Client: The target is a DUF2312 domain-containing protein from Gammaproteobacteria: MTENERLAERFEELDARISGLEAQLTESTELSIDQTLPEASAIARDLLRAYAEHGGKDMPDTDDLLETQKAFVKGDPSLNAVRDNVRELVYYRNCIDMDRRDALPKAAERMAVRTARHIYLYLRTRAAQEGRLD

The starting nanobody, numbered sequentially, is: QVQLVESGGGLVQAGGSLRLSCAASGSTFGIDYMGWYRQAPGKQREVVATSFSSGNIDYADSVKGRFTISRDNDKNTVDLQMNNLKPEDTADYYCRALKLDEDYPLYDYWGQGTQVTVSS

Backbone model:
């Protein structure tokens, strides 16, 4: 399996994880940010890592989304295109960790999943345009 | 280091419209979140609408379809267009901004408020 085929397969796996969350939000009557944010954040981290490592970047051994984002953009300012999406997920995490739930939007659980979807769409499209999926 | 100034409040008849504006000044780079909150007499402060630097927006159910939040990056402003106003929209309206510091913590800023009164 080529490196490009591996990346394409990884994006399909991550798309399926996002689709699973989206389906739960459509089918479930009540999901909360506590249920969606951990997986949405893990998906975002995995997306950034997969894209960067395929591009040859040495990514730090961390599960932290903010640290992953900092390494992700280093050396390529054009990757700041997803910076605000990643910061939105970190914002939700920090609101919860600091007991500042008053600063969460009403539909935070949906917005977290939408944000992961946006990161996926951007990176998938960019990888395709860069010839990294074929 | 961020100062928020609201304007546009006032008295309006039910069914009418108002546009609130919030101007941010000072160290306004990196504001992640801007939103509108309201507090009616004797009630807890509640979120009305939020806007993230990502472009994501959310509304309270009670205002959905009637209120529109918009953000102007050139002017560092966030506006709330309020249409089809009802007496239950009567409240003090507050602008809020939050910045996520690179390391932590979350910086939280509030405006002084602008009063909206909707008469029947």
């Amino acid at each position: 399996m080529t490196e490009n085929e591996r990346l394409a397969e990884r994006f399909e796996e991550l798309d399926a994880r996002i689709s699973g969350l989206e389906a739960q939000l459509t089918e479930s009557t009540e999901l909360s940010i506590d249920q969606t944010l951990p997986e949405a954040s893990a998906i975002a981290r995995d997306l950034l890592r997969a894209y960067a490592e395929h591009g040859g970047k040495d990514m730090p051994d961390t599960d932290d989304l903010l640290e992953t984002q900092k390494a992700f953009v280093k050396g390529d300012p054009s990757l700041n295109a997803v910076r605000d999406n990643v910061r939105e997920l970190v914002y939700y995490r920090n609101c919860i960790d600091m007991d500042r739930r008053d600063a969460l939007p009403k539909a935070a659980e949906r917005m977290a999943v939408r944000t992961a979807r946006h990161i996926y769409l951007y990176l998938r499209t960019r990888a395709a345009q860069e010839g990294r999926l074929d | 280091q961020v100062q928020l100034v609201e304007s546009g409040g006032g008295l309006v008849q039910a069914g009418g419209s108002l546009r609130l504006s919030c101007a941010a000044s000072g160290s306004t780079f990196g504001i992640d979140y801007m939103g509108w909150y309201r507090q009616a007499p004797g009630k807890q402060r509640e979120v009305v609408a939020t806007s993230f630097s990502s472009g994501n927006i959310d509304y309270a159910d009670s205002v959905k379809g009637r209120f529109t939040i918009s953000r102007d990056n050139d002017k560092n402003t966030v506006d709330l267009q309020m249409n089809n106003l009802k007496p239950e929209d009567t409240a003090d309206y507050y602008c809020r901004a939050l910045k996520l510091d690179e390391d932590y913590p979350l910086y939280d800023y509030w405006g002084q408020g602008t009063q909206v009164t909707v008469s029947s």

Consultant: Every structure and binding effect discussed here is computed, not measured.

Client: Categorise the first step, L100K in the binder's CDR3: affinity-enhancing, affinity-reducing or affinity-neutral.

Consultant: Strongly affinity-reducing, by prediction. Binder Leu100 rests against target Arg87, Val90 and Asn94, and its backbone hydrogen-bonds to Arg87. The variant has no reliable pose, plausibly because lysine brings positive charge to a partly nonpolar patch beside an arginine. The starting design remains the incumbent.

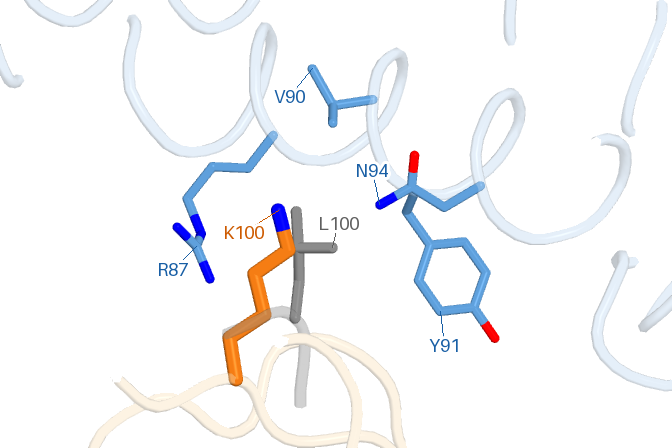
L100K overlaid on the incumbent's pose, with the old side chain gray, the new one orange, and target Arg87, Val90, Tyr91 and Asn94 blue. The close-ups each come from a single predicted structure, whose polar contacts are dashed; a bond that most other predictions lack is treated as absent in the text.

Client: How does N56I, in CDR2, look for binding?

Consultant: Unremarkable, with predicted binding about unchanged, so the incumbent stays. Binder Asn56 hydrogen-bonds to target Glu88 and Thr115, whereas isoleucine lies against Pro105 and Met111. The binder's CDR1 gains contacts while its Phe52 loses some, so the changes may simply cancel.

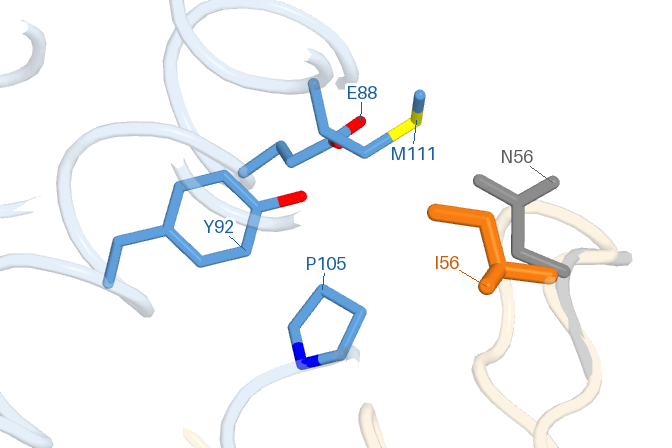
N56I, with the old binder overlaid on the new pose, beside target Glu88, Tyr92, Pro105 and Met111.

Client: Is it correct to say that S54R, in CDR2, outperforms the incumbent?

Consultant: No, it is predicted to underperform badly. Binder Ser54 sits against target Asp84 and hydrogen-bonds to Glu88. Arginine complements their charge, yet the variant cannot be placed with confidence, which suggests that space is tight.

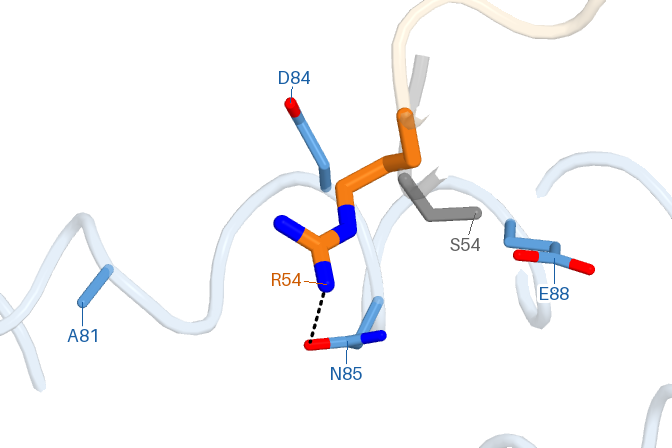
S54R beside target Ala81, Asp84, Asn85 and Glu88.

Client: Would F52Y, in CDR2, disrupt binding?

Consultant: Yes, modelled binding is severely disrupted. Binder Phe52 nestles among target Glu88, Tyr91, Tyr92, Pro105 and Met111. Tyrosine yields no dependable complex; this largely hydrophobic pocket may have neither room nor a partner for its hydroxyl.

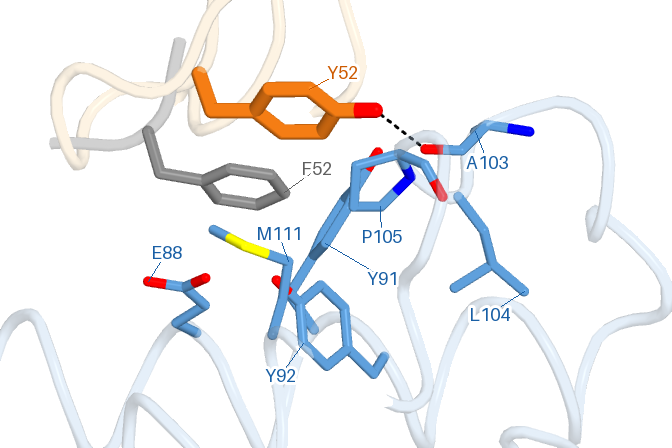
F52Y among target residues including Glu88, Tyr91, Tyr92, Pro105 and Met111.

Client: How would you categorise D58I, in CDR2?

Consultant: As sharply reducing predicted affinity. Binder Asp58 touches target Pro105, Ala107 and Met111, and hydrogen-bonds to the backbone of Lys106 and Ala107. An isoleucine side chain cannot accept those bonds, which probably explains why no convincing pose emerges.

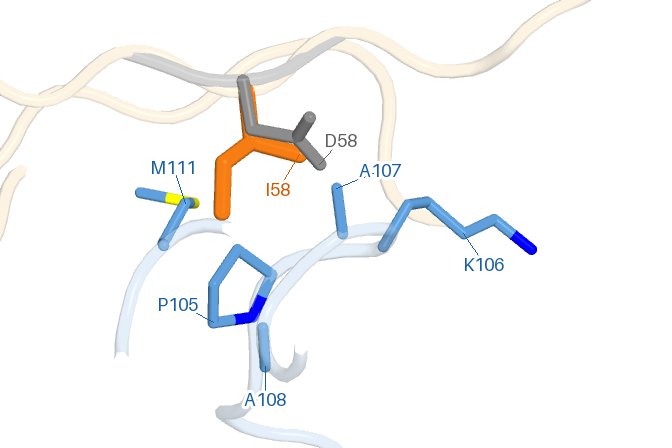
D58I overlaid on the incumbent's pose, near target Pro105, Lys106, Ala107 and Met111.

Client: How does S53D, in CDR2, look?

Consultant: Poor; computed binding deteriorates greatly, leaving the pose uncertain. Binder Ser53 only grazes target Asp84, and an aspartate there would likely set two negative charges against each other.

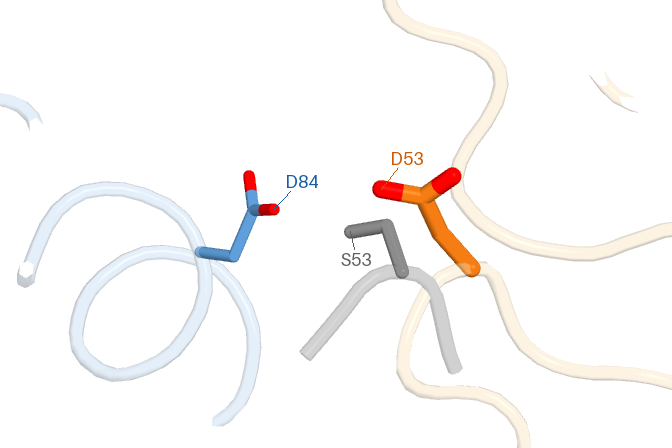
S53D beside target Asp84.

Client: Does the F52K variant outperform the incumbent?

Consultant: No, it is expected to bind far worse, and its placement is unresolved. Lysine replaces the ring lying against target Tyr91, Tyr92, Pro105 and Met111 with a flexible, charged chain. Together with F52Y, this suggests a pocket sensitive to both shape and polarity.

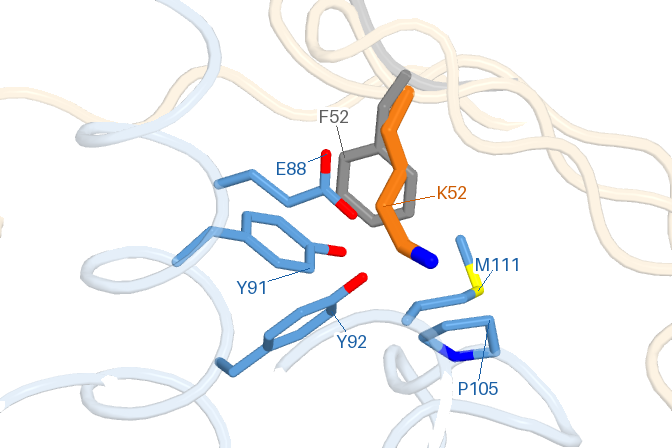
F52K overlaid on the incumbent's pose, among target Glu88, Tyr91, Tyr92, Pro105 and Met111.

Client: Would S54D disrupt binding?

Consultant: Yes, heavily, in a prediction that offers no trustworthy pose. The binder gives up the hydroxyl that bonds to target Glu88, and the new carboxylate is probably repelled by both Glu88 and Asp84.

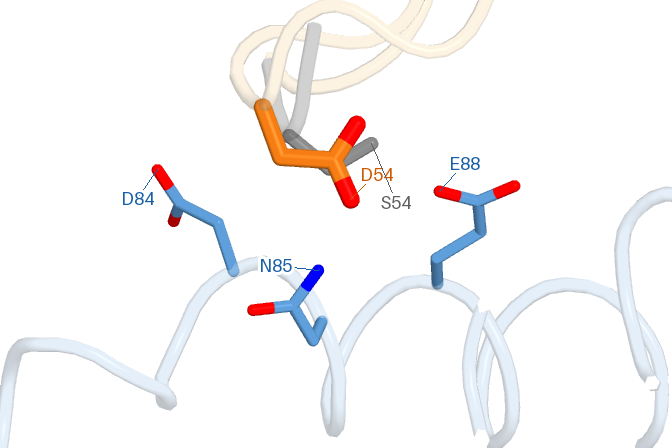
S54D overlaid on the incumbent's pose, beside target Asp84, Asn85 and Glu88.

Client: Which category fits R96L, in CDR3?

Consultant: Affinity-reducing, by a large predicted margin. Binder Arg96, although near target Arg100, forms a salt bridge with Asp102, bonds to its backbone and touches Ala103. Leucine can make neither polar link, presumably why the variant finds no clear position.

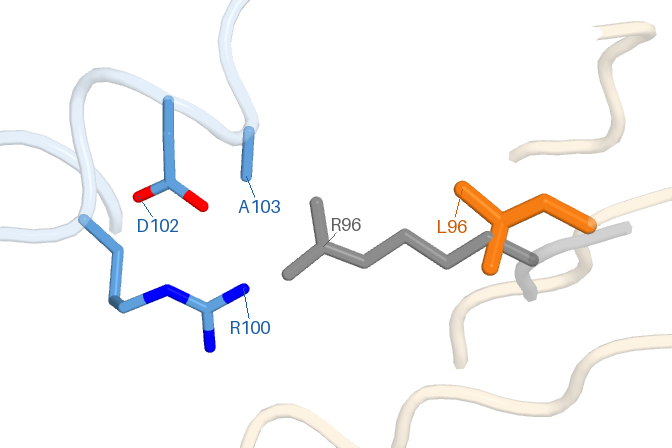
R96L near target Arg100, Asp102 and Ala103.

Client: How does S53Q look for binding?

Consultant: Promising: predicted binding improves, and this becomes the incumbent. Glutamine settles against target Asp84, which serine scarcely reaches, and binder Leu106 gains contact with target Arg100. Set beside S53D, this suggests the position rewards extra reach without negative charge.

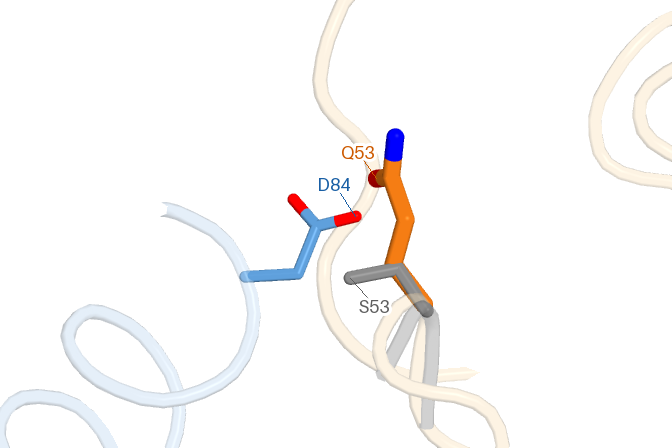
S53Q beside target Asp84.

Client: Is it correct that adding D108E, in CDR3, beats this new incumbent?

Consultant: No, its modelled binding is weaker, so the edit is dropped. Both acids form a salt bridge with target Arg100, but glutamate loses the packing against it and lies near negatively charged Asp102. Binder Tyr37 also loses its hydrogen bond to that aspartate's backbone. The longer side chain may fit less neatly.

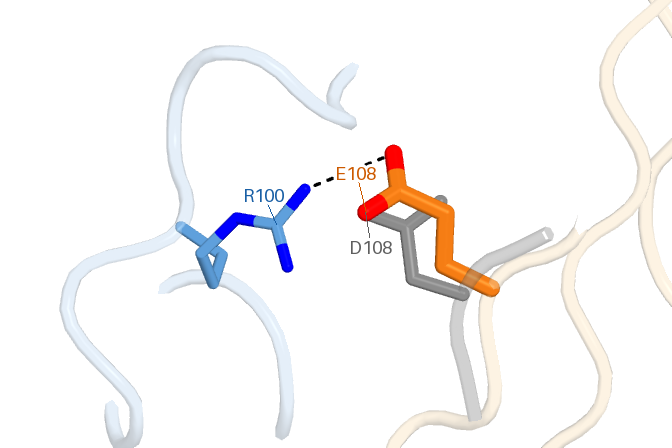
D108E beside target Arg100.

Client: Would N56S disrupt binding?

Consultant: No, it enhances predicted binding and joins S53Q in the incumbent. Serine keeps the hydrogen bond to target Glu88, but loses the packing there and the bond to Thr115. Binder Ser54 and Asp58 also lose touch with target Asn85 and Ala107, respectively. These contacts do not explain the gain.

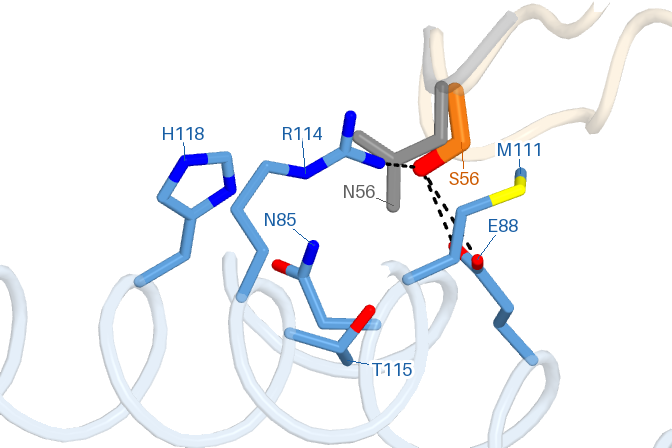
N56S among target residues including Asn85, Glu88, Met111 and Thr115.

Client: Categorise R96L again, now alongside S53Q and N56S.

Consultant: Still strongly affinity-reducing in the prediction, with no credible pose. Binder Arg96 pairs with target Asp102 in this incumbent too, and the CDR2 edits apparently cannot compensate for removing it.

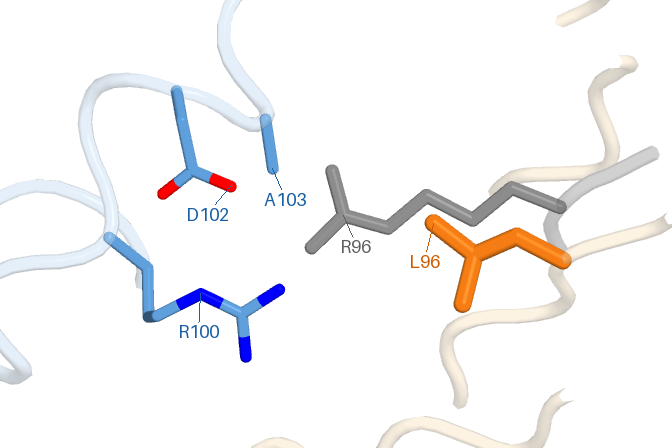
R96L in the updated binder, near target Arg100, Asp102 and Ala103.

Client: How does S54N look at this step?

Consultant: Poor; expected binding falls steeply, and the complex is ill-defined. Asparagine is neutral and can donate hydrogen bonds, so charge cannot be the whole story. With arginine and aspartate also faring badly, serine's small size probably matters against target Asp84 and Glu88.

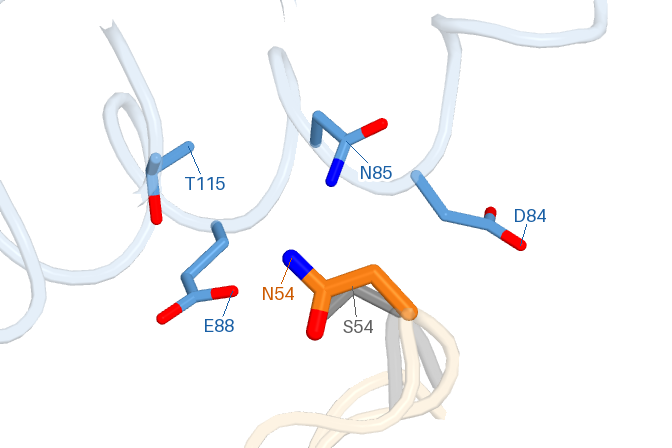
S54N overlaid on the incumbent's pose, near target Asp84, Asn85, Glu88 and Thr115.

Client: Does D58Y outperform the incumbent?

Consultant: No, it falls far short in predicted binding and lacks a reliable pose. Binder Asp58 still grips the backbone of target Lys106 and Ala107. Like isoleucine, bulky tyrosine seems unable to stand in for that compact carboxylate.

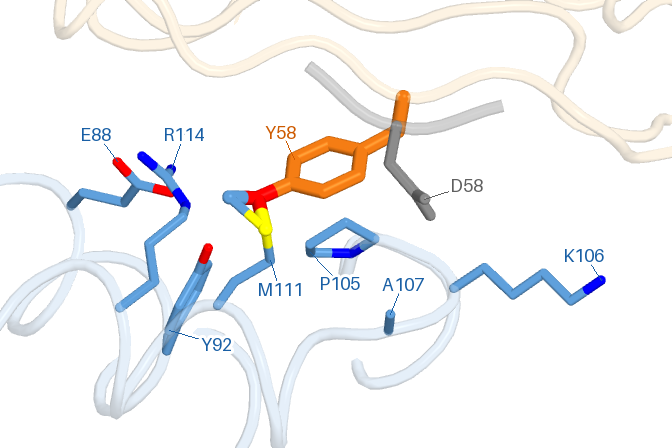
D58Y among target residues including Pro105, Lys106, Ala107 and Met111.

Client: Would G30D, in CDR1, disrupt binding?

Consultant: No, computed binding improves, and the edit is kept. Binder Gly30 merely brushes target Arg87, while aspartate lies against it and forms salt bridges with both Arg83 and Arg87. Binder Gln53 also gains a hydrogen bond to target Asp84. These gains appear to outweigh having the new charge close to Asp84.

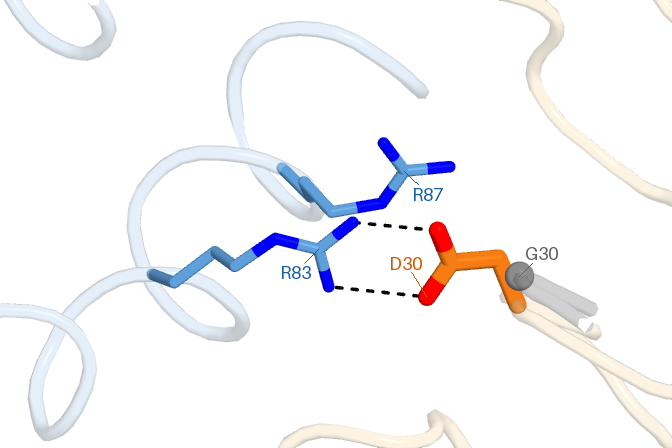
G30D beside target Arg83 and Arg87.

Client: Which design is best overall?

Consultant: The one carrying G30D, S53Q and N56S, which is predicted to bind far better than the start and has a confidently modelled interface: QVQLVESGGGLVQAGGSLRLSCAASGSTFDIDYMGWYRQAPGKQREVVATSFQSGSIDYADSVKGRFTISRDNDKNTVDLQMNNLKPEDTADYYCRALKLDEDYPLYDYWGQGTQVTVSS

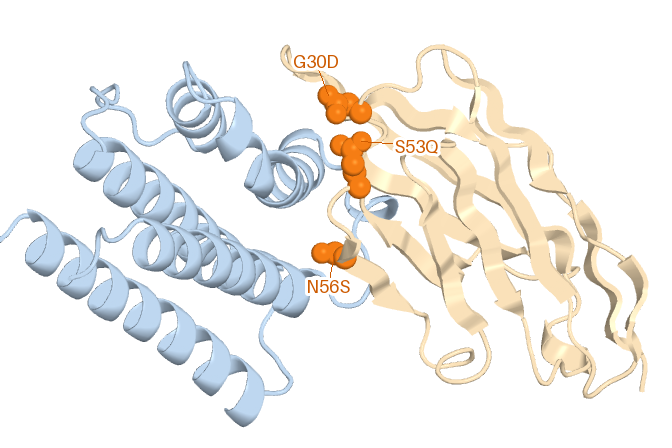
The whole final complex, with the target pale blue, the binder pale orange and the side chains changed by G30D, S53Q and N56S as orange spheres.

Client: What does this target want from a binder?

Consultant: The predictions favor a hydrophobic centre. Binder Phe52 fills the pocket around target Tyr91, Tyr92, Pro105 and Met111, and binder Leu100 covers target Val90. Binder Tyr33, Leu98 and Leu106 also meet target Tyr91, though no edit tests them.

Around that centre they favor locally matched charges: binder Asp30 for target Arg83 and Arg87, binder Arg96 for target Asp102, and binder Asp108, in preference to glutamate, for target Arg100. In CDR2 they favor well-sized hydrogen-bonding groups: Gln53 reaching target Asp84, small Ser54 and Ser56 meeting target Glu88, and Asp58 holding the target's backbone at Lys106 and Ala107.

They argue against acids at binder positions 53 and 54, larger residues at 54, added polarity at 52, lysine at 100, and hydrophobic replacements for Asp58 or Arg96.